The target was the TdcF protein from Oscillibacter, possibly a single domain of it: MKSAWSTPSAPRPSSWIAQVSKSDALGAAWVSGLISQEAGGEVITGTSVAEQTRLILENLKNIVEDMGLTMEHIIKTNIFMRDLKDFNEMDAVYRRYFNSENPPARQCVEAGVWGGLDVEISAVVVLR

The starting binder was this nanobody, numbered sequentially along its chain: EVQLVESGGGLVQAGGSLRLSCVASGIILDDTFTAWYRQPPGNERDWVATIDEKTAYLADSVKGRFTVSRDNAKNTLYLQMNSLEPEDTATYYCWDFEEDIWGQGTLVTVSS

Predicted complex (target, then binder):
């Protein structure tokens, strides 16, 4: 059985999209794509790729911690960037949130991002 | 009060070198995540380089020409710019990740 879950500590999407979708059968949860947005819903524009990545990963951290987990429980990140020329800028921030000994699997590709922003990240989390 | 103050900008001929300084007050830069950005005239601010602890990251456009470093005793971040090109003309800013603050900027003009 799947179930939706959310926390006010991170941006909550519209009623048609779960912030987090959990599967007890798989022992895992899927976190919806996060963009440069504050928990209260305000989209933060005009900022650098580093600033956007920081806000996204702080929101992701708040989600996993409110689930009773840590960033160590993330098994996959999916990263969408408006322009891969900015990859190193994003990656410098990203490395502050994960460790090199047991990192999540990662996909990073070039794509359009909502609101004309530069970075979007989604994640898969193990529940145990 | 936390401040970042850039200096060392000026007019330089293509192929020349400059060293920019970013002096911090109200925070200690020791092993922090700090960065250089630049804003060319009439354009958006571009990332140039980051230093986090002892690890340096550079934009592809400046790799091999620029070096970022930090002197903890002087609480100062540096950007050494070599083999300057007219396309390097911009106002250069430093940024601190933890405090999310910017300096006022220092102008670099590279003439052909």
């Amino acid at each position: 059985m799947k179930s939706a879950w959310s926390t006010p500590s991170a941006p909550r999407p519209s009623s048609w999209i779960a912030q987090v979708s959990k599967s007890d059968a798989l022992g895992a949860a899927w976190v919806s794509g996060l963009i440069s947005q504050e928990a209260g819903g305000e989209v933060i524009t005009g900022t650098s790729v580093a600033e956007q990545t920081r806000l996204i990963l702080e929101n992701l951290k708040n989600i996993v911690e409110d689930m009773g987990l840590t960033m160590e429980h993330i098994i996959k990140t999916n990263i969408f960037m408006r322009d891969l020329k900015d990859f190193n800028e994003m990656d410098a921030v990203y490395r502050r949130y994960f460790n090199s000994e047991n990192p999540p699997a990662r996909q990073c590709v070039e794509a359009g991002v909502w609101g004309g922003l530069d970075v979007e990240i989604s994640a898969v989390v193990v529940l145990r | 009060e936390v401040q970042l103050v850039e200096s060392g900008g000026g007019l330089v001929q293509a192929g020349g070198s400059l060293r920019l300084s970013c002096v911090a007050s109200g925070i200690i830069l020791d092993d922090t995540f700090t960065a250089w950005y630049r804003q060319p005239p009439g354009n958006e601010r571009d990332w140039v380089a980051t230093i986090d602890e002892k690890t340096a990251y550079l934009a592809d456009s400046v790799k091999g020409r620029f070096t970022v470093s930090r002197d903890n005793a002087k609480n100062t971040l540096y950007l050494q710019m070599n083999s300057l090109e007219p396309e390097d003309t911009a106002t250069y800013y430093c940024w601190d990740f933890e405090e999310d603050i910017w300096g006022q900027g220092t102008l670099v003009t590279v003439s052909s």

Every structure and every effect on binding described here was a computational prediction, and none was measured.

The first design made two swaps in the binder's CDR3, W95E and F97V, and its predicted affinity trailed far behind that of the incumbent, the starting nanobody. W95 had rested against target A50 and E51. F97 had packed against target R54, V93 and R96, with its backbone hydrogen-bonded to R54. The variant could not be placed reliably on the target. Losing two large rings, and putting an acid near target E51, could each have contributed.

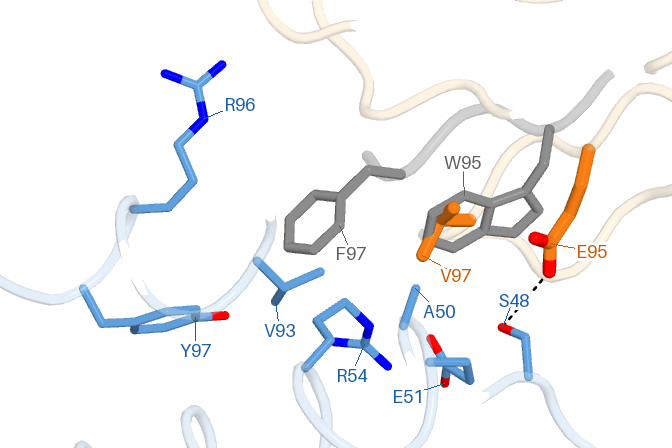
W95E and F97V near target A50, E51, R54, V93 and R96, with old side chains in gray, new ones in orange and target residues in blue. In every panel, a dashed line is a polar contact in that particular model; the discussion ignores those that don't recur across predictions.

With W95Y and F97Y, predicted binding moved sharply downward. Both positions stayed aromatic, yet no dependable binding mode emerged. Tyrosine offered target A50 and E51 a smaller ring than tryptophan had, and at binder position 97 it added a hydroxyl to a ring that had lain against target V93. Either change may have been costly.

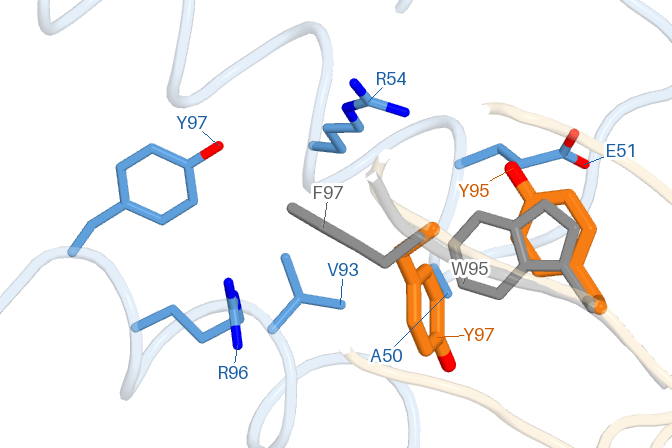
W95Y and F97Y laid onto the earlier design's pose, near target A50, E51, R54, V93 and R96.

Introducing F97L and E98D gave much looser predicted binding. Binder E98 had formed a salt bridge with target R96 and a backbone hydrogen bond to R54, right beside the packing supplied by F97. The swaps preserved hydrophobicity and charge while reducing the reach of both side chains. The resulting pose was too uncertain to show which mattered.

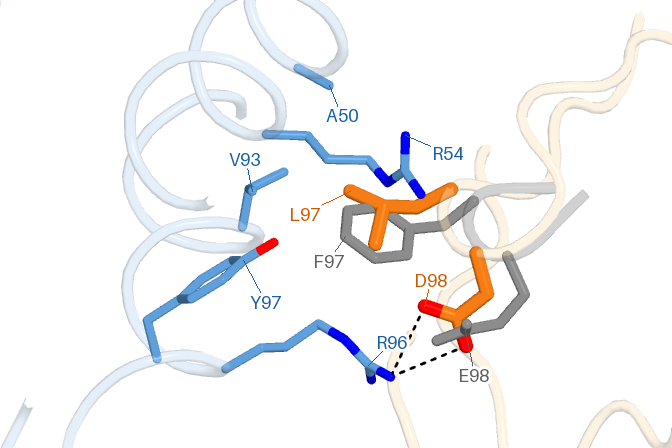
F97L and E98D near target A50, R54, V93, R96 and Y97.

The modelled affinity conferred by D52S and Y57E, both in CDR2, fell far short of the incumbent's. D52 had been salt-bridged to target R96, and Y57 had lain against target A92 and R95. Serine removed the charge at one position and glutamate removed the ring at the other. Although an acid could in principle pair with R95, the model found no convincing complex.

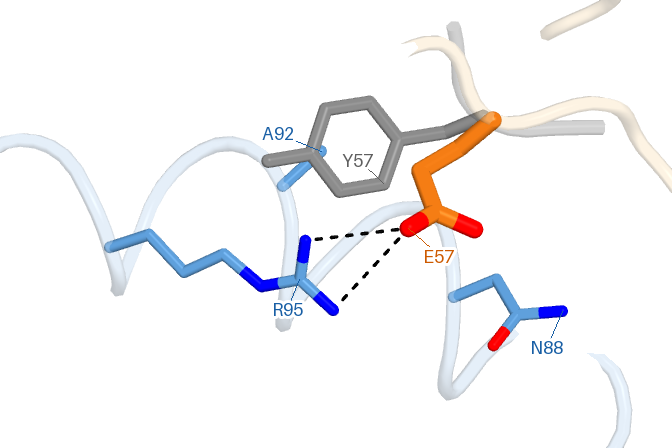
Y57E near target N88, A92 and R95.

For F33Y in CDR1 together with F97Q, the predicted direction was steeply downward. F33 had covered target A92, V93 and R96, sharing the latter two with F97. Both swaps brought polar groups to this largely nonpolar contact, which may explain why the binder no longer settled into a credible position.

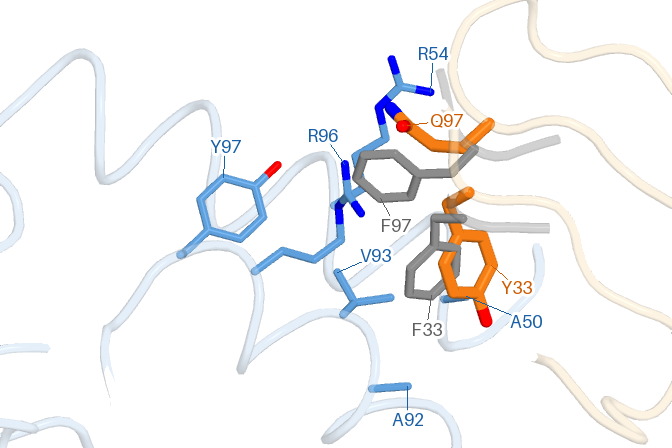
F33Y and F97Q laid onto the earlier design's pose, near target R54, A92, V93 and R96.

When D52N was introduced alone, binding was predicted to loosen greatly, and the pose became unreliable. Asparagine has nearly the shape of aspartate but lacks its charge, so it could not preserve the salt bridge to target R96. This suggested that the starting interface depended heavily on that charge pair.

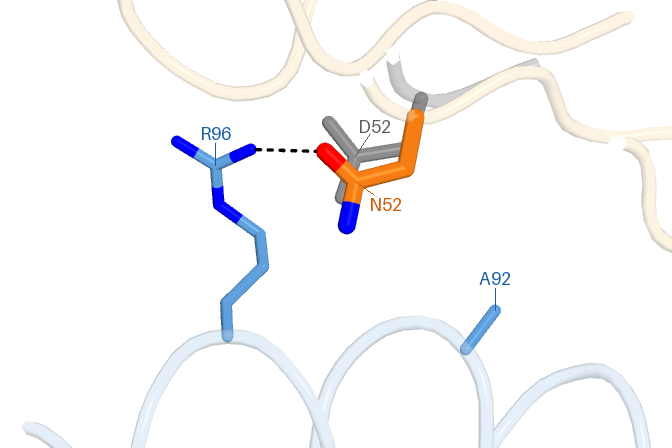
D52N near target A92 and R96.

The predicted affinity conferred by F33L and D100E exceeded the incumbent's. L33 covered target A92, V93 and R96, as phenylalanine had. In CDR3, D100 had sat close to the like charge of target E51, whereas the longer E100 packed against target R54 and formed a salt bridge with it. Elsewhere, binder Y57 gained a hydrogen bond to target R95, and binder L58 lost its backbone hydrogen bond to target N88. Trading repulsion for attraction was a plausible source of the gain, though the swaps were not tested separately. Both were carried forward in the new incumbent.

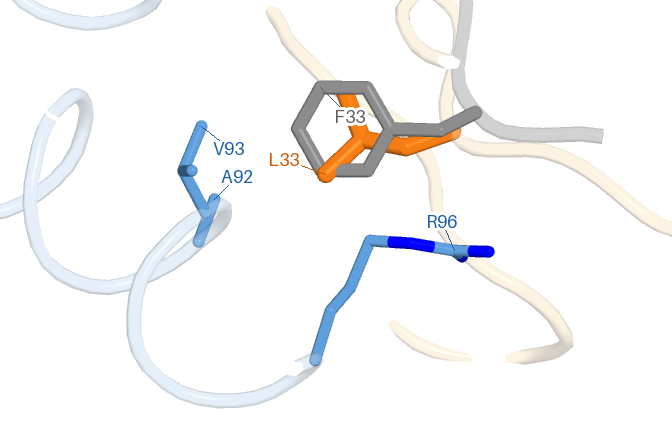
F33L near target A92, V93 and R96.

Combining F97Y with E100K sent predicted binding far downward. In the incumbent, F97 also touched the target's own Y97, and E100 was paired with target R54. Lysine put a positive charge where that arginine had found a negative partner, a likely penalty on top of any from the added hydroxyl. No trustworthy pose remained to confirm this.

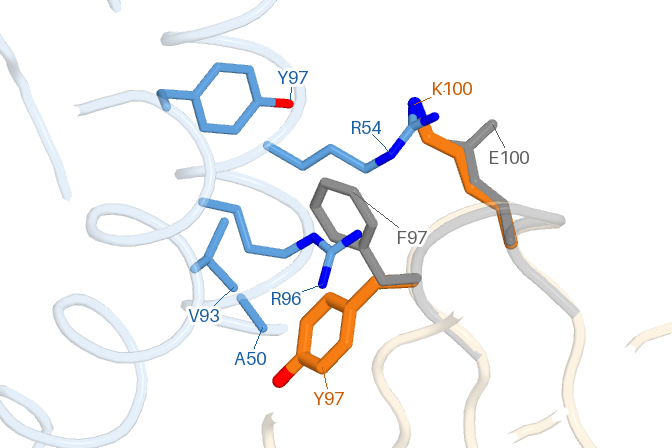
F97Y and E100K laid onto the earlier design's pose, near target R54, V93, R96 and Y97.

Introducing T32Q and W95V left binding much looser in the prediction, with no well-defined complex. T32 in CDR1 had only grazed target R96, while W95 had provided a broad surface against target A50 and E51. A small valine could hardly replace that surface, making it the likelier cause, although an effect of glutamine on the loop could not be excluded.

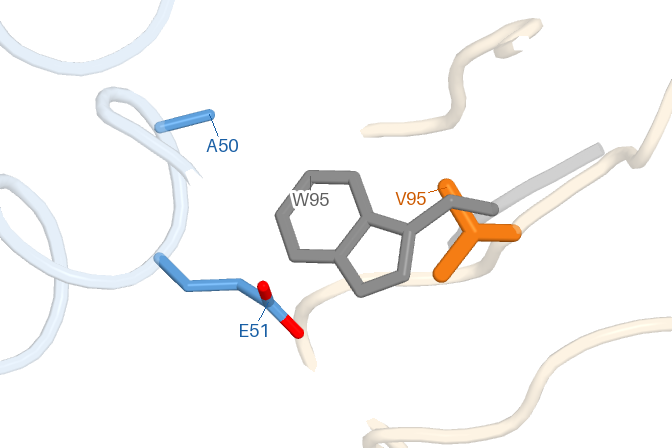
W95V near target A50 and E51.

With L58Y in CDR2 and E98D, computed affinity surpassed that of the incumbent. Binder Y58 only brushed target N88, as leucine had, and D98 kept the salt bridge to target R96. The contacts therefore did not explain the gain. They did show that the shorter acid, previously tried alongside F97L, could reach R96 in this background. This design became the incumbent, with both swaps retained.

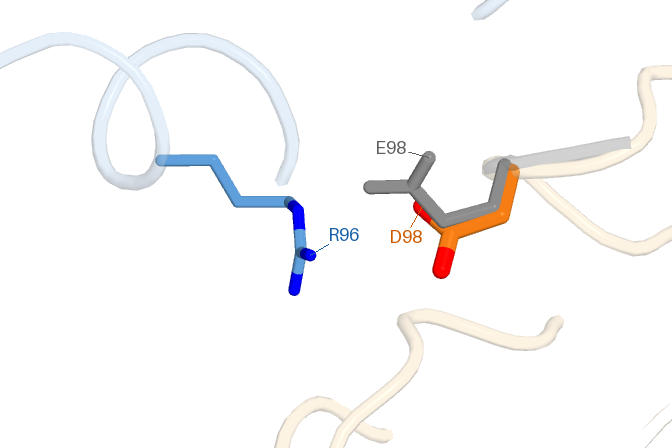
E98D near target R96.

For Y58T with F97Y, the predicted direction was strongly downward. Binder T58 stayed at the fringe of target N88. The new tyrosine kept the packing and backbone hydrogen bond of F97 and even added a hydrogen bond to target Y97, so the contacts gave no clear reason for the drop. Burying a hydroxyl may have cost more than the new bond repaid, or the ring at binder position 58 may have mattered indirectly.

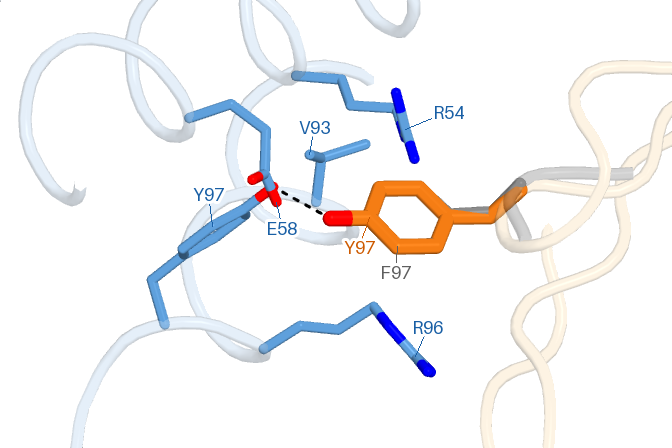
F97Y near target R54, E58, V93, R96 and Y97.

Once W95N and F97Q were introduced, modelled binding was far looser. Binder N95 made no consistent contact with the target, and Q97 only skimmed target A50, E51, R54 and V93. The changes spread further: binder L33 left target A92, Y57 lost its hydrogen bond to R95, D98 lost its salt bridge to R96, and E100 ended up near the like charge of E51. Binder Y58 gained a backbone hydrogen bond to target N88. The two large hydrophobic side chains had apparently helped hold the surrounding polar contacts in register.

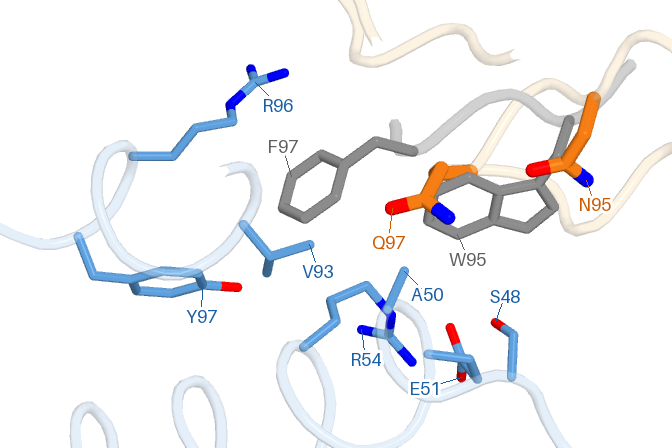
W95N and F97Q near target A50, E51, R54, V93 and R96.

The affinity predicted for D31Y and T32W lagged far behind the incumbent's. Both CDR1 residues had made only glancing contact with target R96, yet the variant had no reliable pose. Two bulky rings may have crowded the edge of the interface or reshaped the loop, and the design also gave up a negative charge near that arginine.

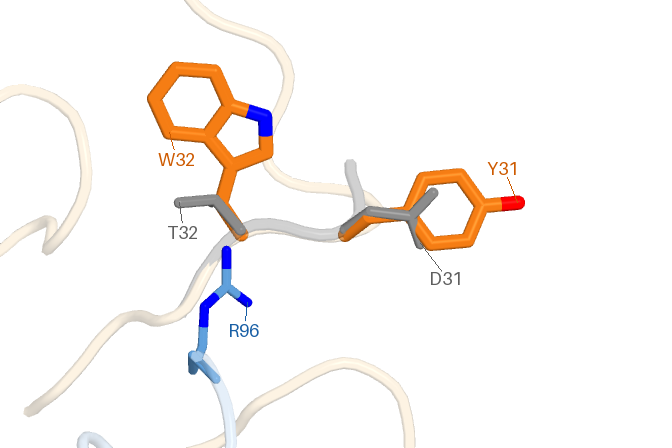
D31Y and T32W near target R96.

With F97M alone, predicted binding moved upward. Methionine kept the packing against target R54, V93 and R96, while the backbone hydrogen bond to R54 and the contact with target Y97 disappeared. The position evidently did not require a ring. A flexible, unbranched, nonpolar side chain may have fitted better among the valine and the arginine stems, although no new contact accounted for the gain. F97M was carried forward in the new incumbent.

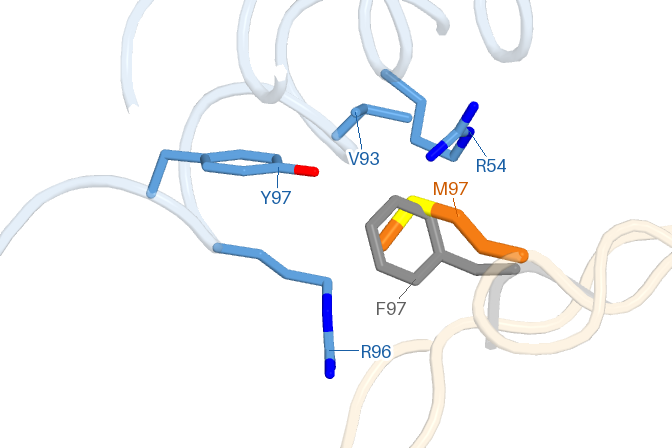
F97M near target R54, V93, R96 and Y97.

Introducing D52N and T55E in CDR2 gave looser predicted binding. D52 had both packed against target R96 and formed a salt bridge with it, whereas N52 made only faint contact with A92 and R96. Binder position 55, previously without a stable contact, gained a salt bridge to target R95. That new pair apparently did not make up for the lost one, in keeping with the earlier result for D52N alone.

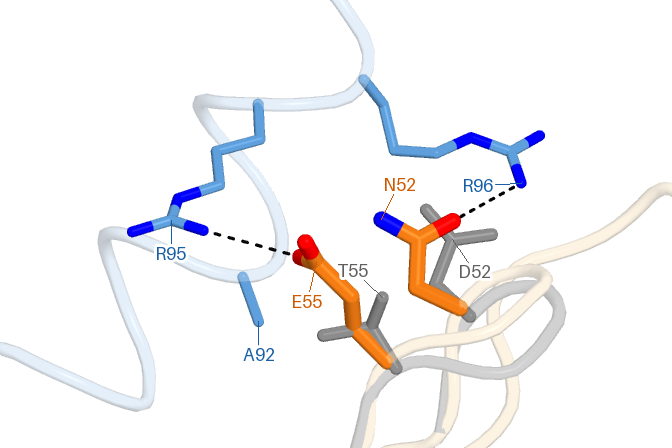
D52N and T55E near target A92, R95 and R96.

The computed affinity conferred by Y57L and W95F was far below the incumbent's, and the binder's placement was uncertain. Y57 had packed against target A92 and R95 and hydrogen-bonded to R95, a bond that leucine's side chain cannot make. Phenylalanine offered target A50 and E51 less surface than W95 had. Hydrophobic character alone seemed insufficient for at least one of these positions.

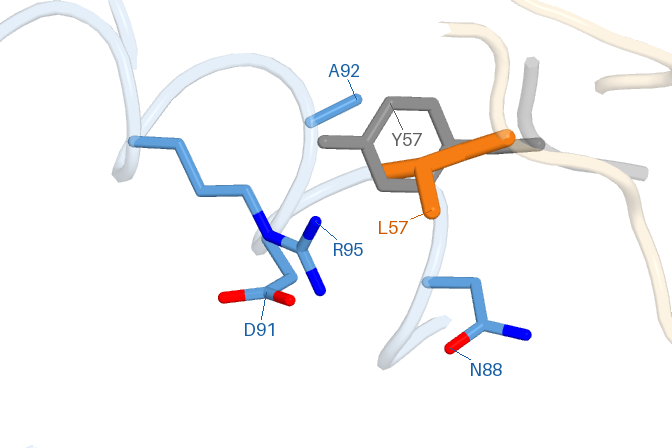
Y57L near target N88, D91, A92 and R95.

For L33R with D98E, predicted binding turned sharply downward, and no dependable pose was found. L33 had covered target A92, V93 and R96, so arginine brought a positive charge to a nonpolar patch beside another arginine. That seemed the likelier problem, since binder E98 had paired with target R96 in earlier designs, but the reversal of E98D could also have contributed.

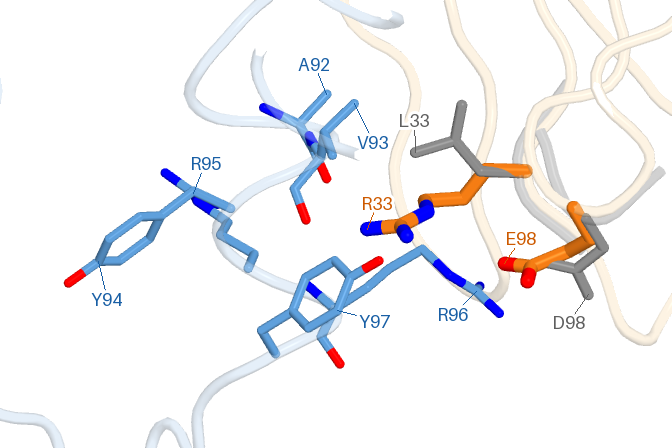
L33R and D98E laid onto the earlier design's pose, near target A92, V93, R95 and R96.

The best design overall was the incumbent established by F97M, which also carried F33L, L58Y, E98D and D100E. It had a confidently modelled interface and was predicted to bind far better than the starting nanobody.

Its sequence was: EVQLVESGGGLVQAGGSLRLSCVASGIILDDTLTAWYRQPPGNERDWVATIDEKTAYYADSVKGRFTVSRDNAKNTLYLQMNSLEPEDTATYYCWDMDEEIWGQGTLVTVSS

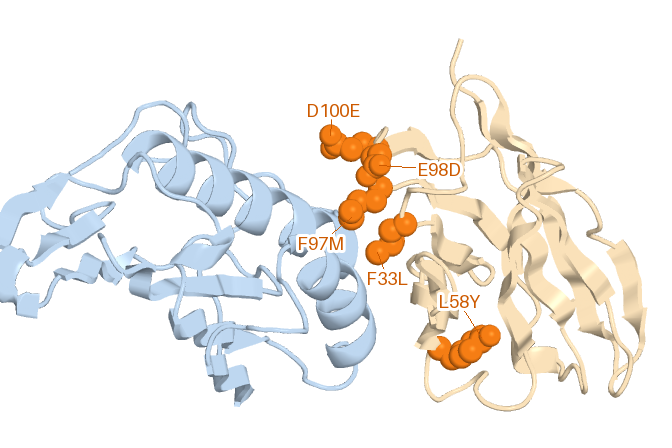
The whole final complex, with the target in pale blue, the binder in pale orange and the side chains that differ from the start as orange spheres.

The predictions favored nonpolar cover over a mostly helical site, with acids placed to meet the target's arginines. Binder L33 and M97 covered target V93 and the adjacent R96, while L33, T50 and Y57 lay against A92. Methionine was the one replacement at binder position 97 that accompanied a gain, and it did so on its own. Tryptophan remained the preferred residue at binder position 95, against target A50 and E51, as did tyrosine at 57, against target R95, although every replacement of either came with a second swap.

Among the charges, the predictions favored aspartate at binder position 52 and an acid at 98, both paired with target R96, and glutamate at 100 to reach target R54. Binder D31 added a backbone hydrogen bond to R96. The framework also took part, though it was never varied: binder Y37 hydrogen-bonded to target S48 and E89, W47 packed against N88 and E89, and W102 both packed against and hydrogen-bonded to E51. Y58 belonged to the best design but had no clear role at the interface.

The clearest thing to avoid was neutralizing binder D52. On the weaker evidence of paired swaps, the predictions also disfavored shrinking W95, replacing Y57, putting polar or branched side chains at binder position 97, placing positive charge at 33 or 100, and adding bulky rings at 31 and 32. An extra hydrogen bond or salt bridge did not by itself make a design better, and the favored designs were those that kept the central packing and the charge pairs with target R96 intact together.